The target is acidic leucine-rich nuclear phosphoprotein 32 family member A.

Target sequence: MEKRIALELRGRNPSQIKELNLDNCRSTTIVGLTDEYINLEILSLNNAGLTTLKGFPTLPKLRKLELSDNRISNGLNFLNGCKKLTHLNLSGNKIAKLETLKPLEEFENLKNLDLFNNEVTNIEDYRNKVFALHPSLKYLDGFDKEDGEAEDSSGEDEDEMNGNNDSEEGIYRIF

Starting minibinder sequence: SSGPLTEEEREELRRRIEEVARELREEGMPDYAEQVREAMLEILEKGGPGAREILEYKIRYVERLLRKLRAQ

Structure prediction before any mutation:
């Protein structure tokens, strides 16, 4: 992870970075990512082999976090320092229980959660149970809680068309 | 239906699973295609309560993903 961070920085200071792509960096843990990234808004760590989020930094401006295709099964409380988070992609991980999602209730700004391809999606009444646990959540796995009609243009327009988020979806996410 | 999957329902869902996996491979995502295909086929083989609803949800998710990839 540290070598990849140095390559992505290209001699810039951590405080100058608004977006950081660490996709496919081979690391089971968070290493070299510090609280110095005070302006970081978008962080991608897809397919890194992460088993733990221990040591995840406090990132006061982070609004979008991509963690797809890792090996995360718990420890979502380690994200508590990122209070501005609006989008969290945990697709393709090892989350099996609703209790594992409880730390996410601390994220008052969380509007988008992706849990696709986690064992927790196989529980009975999964969607209603997750929305009940997180009443501020607008979209779960790309669909709203009412009727799924938001899957077309409305869901796409609101969250996917937000600034730096919409242009990065296909590049930064591994499904 | 919410009961056991009929043979006809099982074959329909199998065709739809194989189709979304084929389309993911065409979009350059062969590893992801195989991962989701295997997960969906496991649910299909178990055929427990709510299996049709779970599979419909998962197929719709992948179909939405494919539309977004093709719109880029």

All structures here are modeled, so every effect on binding is a prediction rather than a measurement.

Binder Tyr61 to Gln: keep or toss? Toss; predicted binding worsens greatly. On helix 3, the tyrosine hydrogen-bonds to target Asp114 and rests against Phe116 and Asp141. Glutamine is shorter and has no ring, so it probably cannot fill either role, and the binder has no reliable placement.

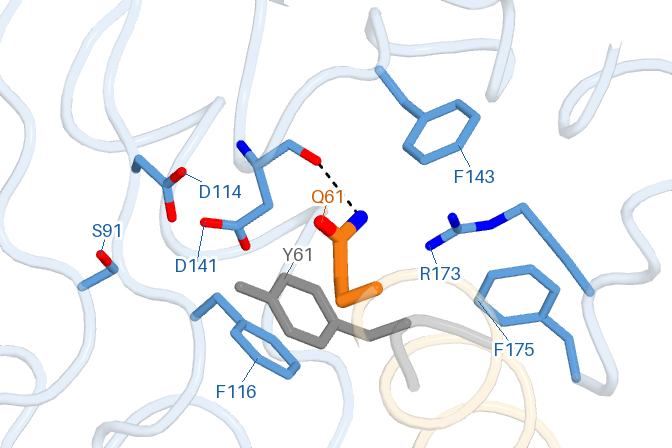
Tyr61 to Gln, with the old side chain gray, the new one orange and target residues, including Asp114, Phe116 and Asp141, blue. Dashes in these pictures mark polar contacts in a single prediction; the description keeps to bonds found in a majority of the models.

What do Tyr57 to Met, Arg60 to Gln and Tyr61 to Phe together do to the strength of the complex? They are predicted to weaken it severely. These helix 3 mutations remove the hydroxyls available to bond with target Asp141 and Asp114, along with the arginine lying against target Phe143. No convincing binding mode remains, and this round alone cannot divide the blame.

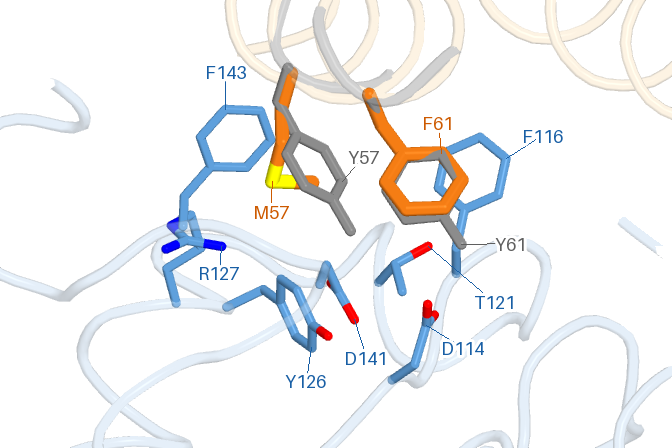
Tyr61 to Phe and Tyr57 to Met, overlaid on the earlier pose, near target Asp114, Phe116, Arg127 and Asp141.

Where does Tyr61 to Phe alone land relative to the best design so far, still the starting one? Far below it in predicted binding. The ring survives, but the hydroxyl that bonds to target Asp114 is gone and the docking becomes uncertain. Together with the glutamine result, this suggests that the site needs a hydrogen-bonding group held at tyrosine's reach.

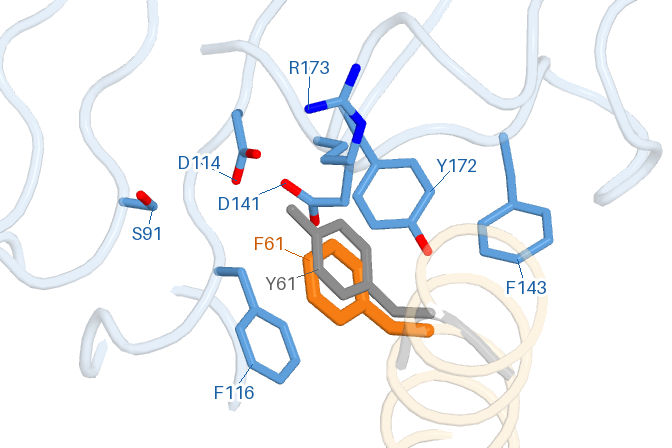
Tyr61 to Phe beside target Asp114, Phe116 and Asp141.

Gln35 to Arg: keep or toss? Keep; predicted binding improves. This helix 2 position trades a hydrogen bond to target Asn117 for a salt bridge with Asp69. The binder also shifts, bringing its Met29 against target Ile171, and its Pro30 and Asp31 backbone into contact with target Glu168. Both the charge pairing and the added contacts may help. Arg35 is carried forward.

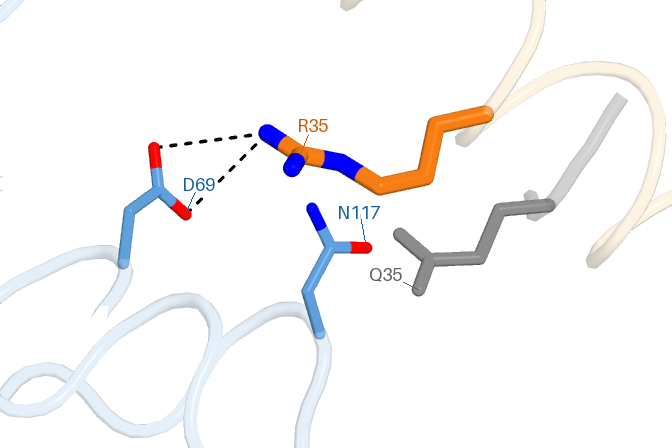
Gln35 to Arg with target Asp69 and Asn117.

What does Arg67 to His do to the strength of the complex? It weakens it in the model. In the best design so far, this helix 3 arginine forms a salt bridge with target Glu149. Histidine, shorter and mostly uncharged, makes no lasting contact with the target.

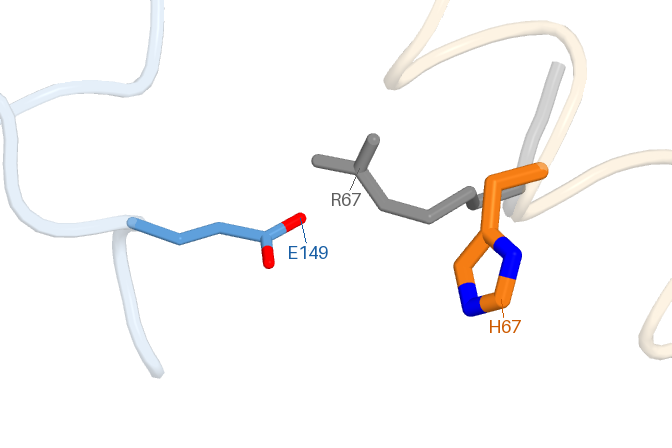
Arg67 to His with target Glu149.

Where does the Arg67 to Met variant land relative to the best design so far? Far below it in predicted binding. Methionine is long and flexible but cannot pair with the charge of target Glu149, and the binder's position becomes uncertain. Both mutations here suggest that positive charge matters and length alone is insufficient.

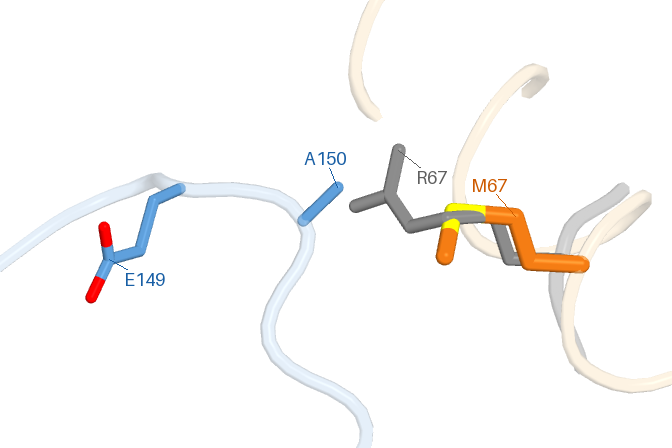
Arg67 to Met near target Glu149 and Ala150.

Lys68 to Tyr: keep or toss? Toss; computed binding worsens sharply. Late in helix 3, the lysine donates a hydrogen bond to the backbone of target Ile174. A bulky, rigid ring may be unable to reproduce that geometry, and no dependable complex emerges.

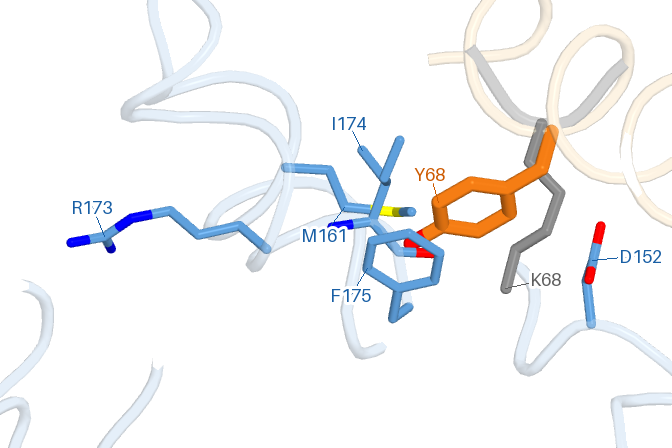
Lys68 to Tyr, overlaid on the earlier pose, near target Arg173, Ile174 and Phe175.

What does Arg35 to Asp do to the strength of the complex? It is expected to weaken it. The salt bridge with target Asp69 disappears, and the aspartate, perhaps repelled by that like charge, finds no stable partner. The binder shifts, and its Pro30 and Asp31 lose hold of target Glu168. A new hydrogen bond from binder Arg64 to the target's Gly142 backbone does not compensate.

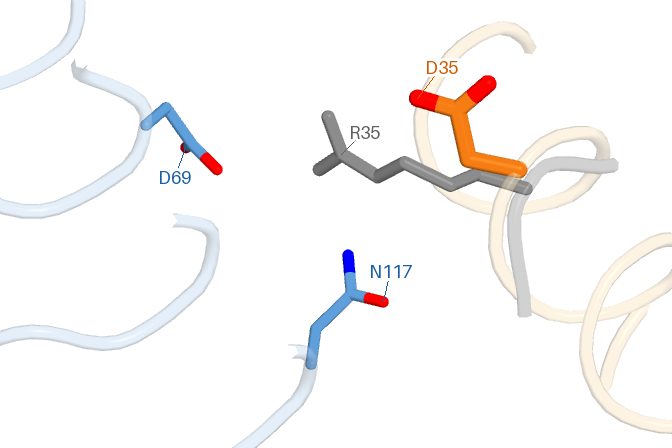
Arg35 to Asp with target Asp69 and Asn117.

Where does the Gln72 to Thr variant land relative to the best design so far? About on par in predicted binding. The binder's terminal glutamine leans on target Ile174, whereas threonine makes no persistent contact. That interaction seems to contribute little, and the mutation is not carried forward.

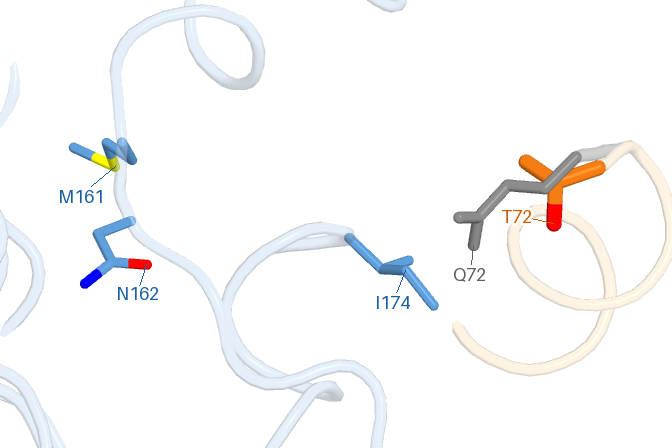
Gln72 to Thr near target Met161, Asn162 and Ile174.

Arg35 to Phe: keep or toss? Toss; predicted binding is much worse. The ring settles against target Asn117 but cannot form the salt bridge with Asp69. As with aspartate, the binder moves and its Pro30 and Asp31 part from target Glu168, which suggests that Arg35 helps set the binder's overall position.

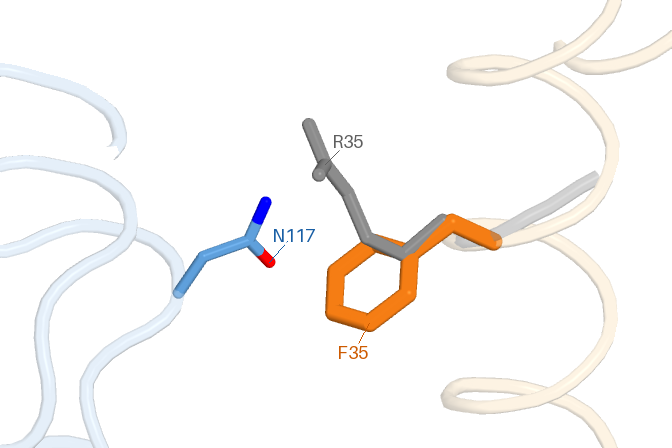
Arg35 to Phe beside target Asn117, with the old binder overlaid on the new pose.

What does Arg64 to Asn do to the strength of the complex? It lowers the predicted strength. From helix 3, the arginine lies along target Gly142 and Phe143 and forms a salt bridge with Glu149. The short, neutral asparagine only grazes Glu149. The binder also shifts, losing contacts with target Ile171 and Glu168, so the cost probably extends beyond one charge pair.

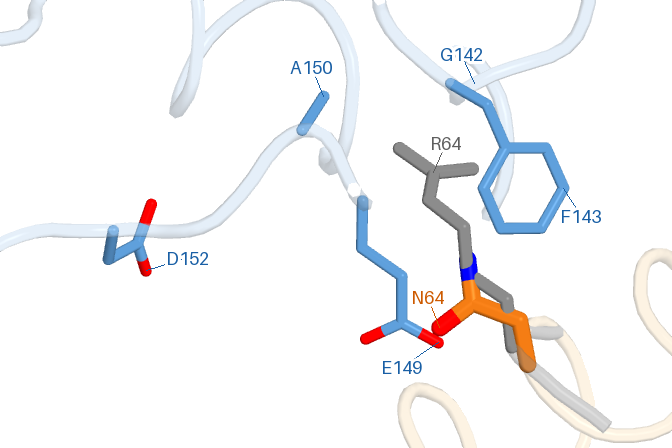
Arg64 to Asn near target Gly142, Phe143 and Glu149.

Where does a variant combining Ile43 to Val, Leu65 to Val and Leu69 to Val land relative to the best design so far? Above it in predicted binding, so all three are carried forward. Position 43, on helix 2, only brushes target Asn122 before and after. On helix 3, position 65 keeps its contact with target Phe175 but loses Ile174, while position 69 stays against Ile174. Binder Tyr61 also loses a contact with Phe175. These changes do not explain the gain, and no single valine can take the credit.

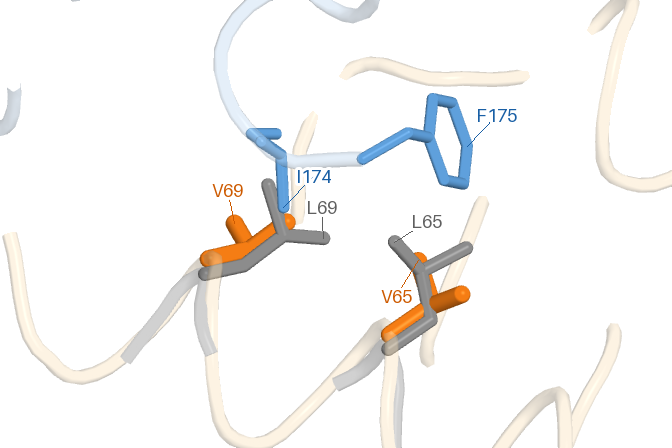
Leu65 to Val and Leu69 to Val with target Ile174 and Phe175.

Tyr57 to His: keep or toss? Keep; modeled binding improves. The tyrosine on helix 3 touches target Tyr126 and Arg127 and hydrogen-bonds to Asp141. Histidine stays against Arg127 but bonds to target Asp147 instead. The smaller polar ring may fit this charged patch better, and His57 is carried forward.

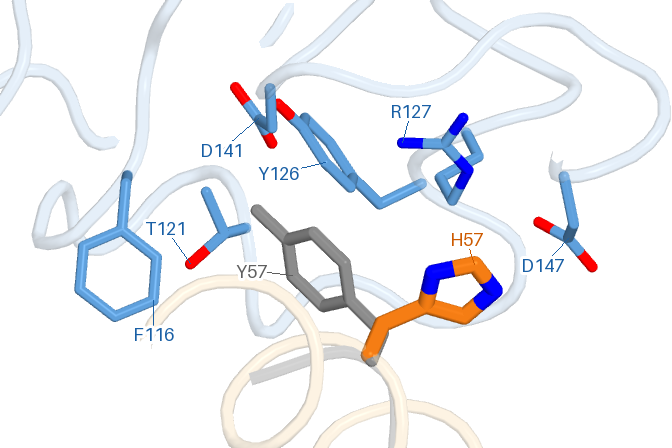
Tyr57 to His among target Tyr126, Arg127, Asp141 and Asp147.

What does Val36 to Thr do to the strength of the complex? It is predicted to weaken it greatly. The helix 2 valine sits against target Phe116. Threonine has nearly the same shape, yet the binder no longer docks reliably, possibly because a hydroxyl is costly to bury against a nonpolar ring.

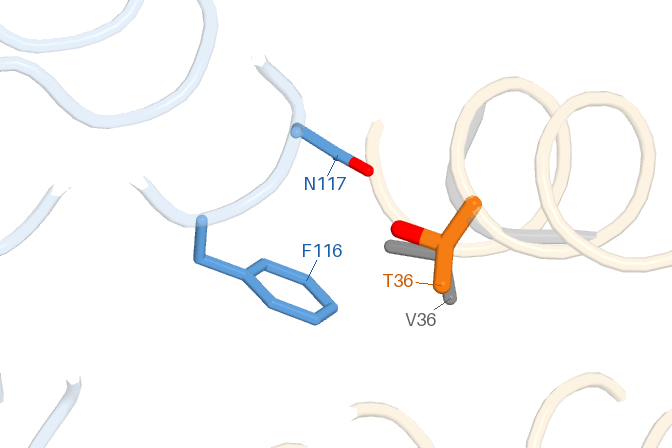
Val36 to Thr, overlaid on the earlier pose, near target Phe116 and Asn117.

Where does a variant with Gly28 to Ala, Arg60 to Asn and Tyr61 to Phe land relative to the best design so far? Far below it in predicted binding, with no trustworthy placement. Gly28, in a binder loop, only skims target Asp166, Ser167 and Glu168. Arg60 contacts target Phe143 and holds Asp147 through a salt bridge and a hydrogen bond to its backbone, while Tyr61 bonds to target Asp114. Tyr61 to Phe was very damaging alone and may be enough here, so the effects of the other two remain unknown.

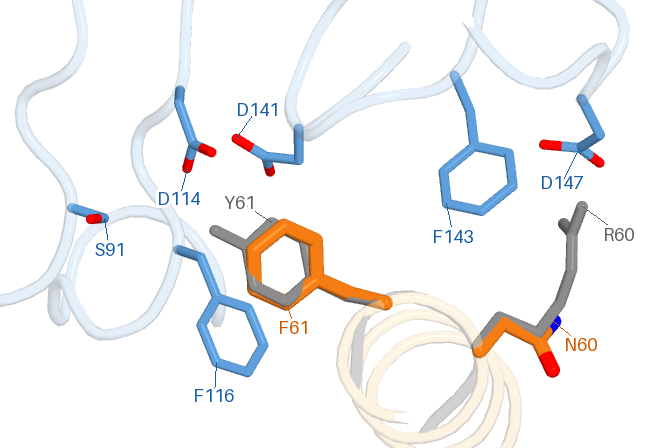
Tyr61 to Phe and Arg60 to Asn, overlaid on the earlier pose, near target Asp114, Phe143 and Asp147.

Lys68 to His: keep or toss? Toss; expected binding falls steeply. Lysine lies against target Ile174 and bonds to its backbone, whereas the histidine variant has no well-defined binding mode. As with tyrosine, a ring seems a poor substitute for a flexible chain with a charged tip.

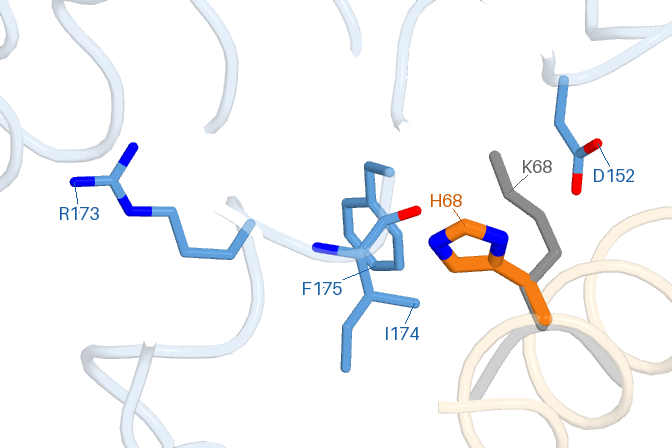
Lys68 to His, overlaid on the earlier pose, near target Asp152 and Ile174.

What does Tyr32 to Pro do to the strength of the complex? It weakens it drastically in the model. This helix 2 tyrosine nestles against target Ile171 and Phe175, and its backbone hydrogen-bonds to Glu168. Proline lacks both the aromatic ring and a backbone amide hydrogen, and it can distort a helix. Any of these could explain why no credible complex results.

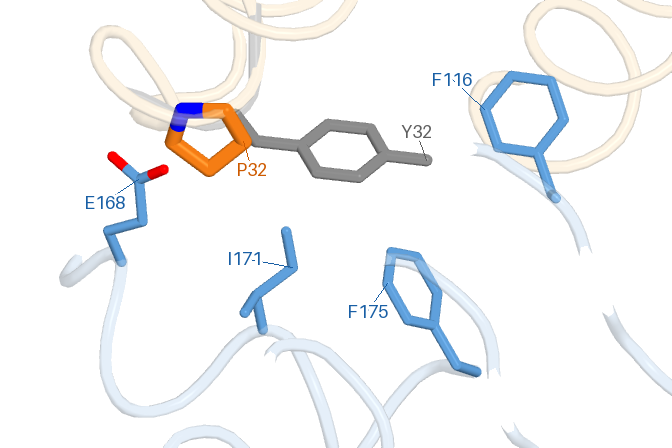
Tyr32 to Pro, overlaid on the earlier pose, near target Glu168, Ile171 and Phe175.

The best design overall carries Gln35 to Arg, Ile43 to Val, Tyr57 to His, Leu65 to Val and Leu69 to Val, and it is predicted to bind far better than the starting design.

Final sequence: SSGPLTEEEREELRRRIEEVARELREEGMPDYAERVREAMLEVLEKGGPGAREILEHKIRYVERVLRKVRAQ

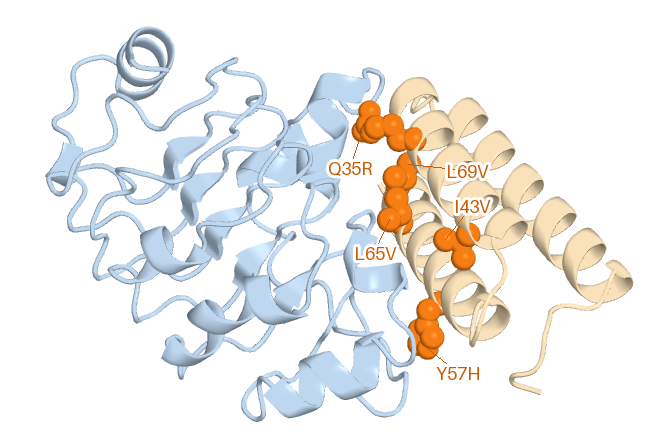
The final complex, with the target pale blue, the binder pale orange and side chains that differ from the start shown as orange spheres.

Against this target, the predictions favor long, positively charged binder side chains facing acidic residues: Arg35 with target Asp69, and Arg64 and Arg67 with target Glu149. Binder Arg60 pairs similarly with Asp147, though it is never changed alone. They also favor well-placed hydrogen bonds from the binder's Tyr61, His57 and Lys68 to the target's Asp114, Asp147 and Ile174 backbone, respectively.

Nonpolar contacts complete the favored interface, with binder Val36 on target Phe116 and binder Tyr32 on target Ile171 and Phe175. Valines at binder positions 43, 65 and 69 are supported only as a set. The predictions argue against removing the positive charges at binder positions 35, 64, 67 and 68, dropping the hydroxyl at 61, adding one at 36, or placing proline at 32.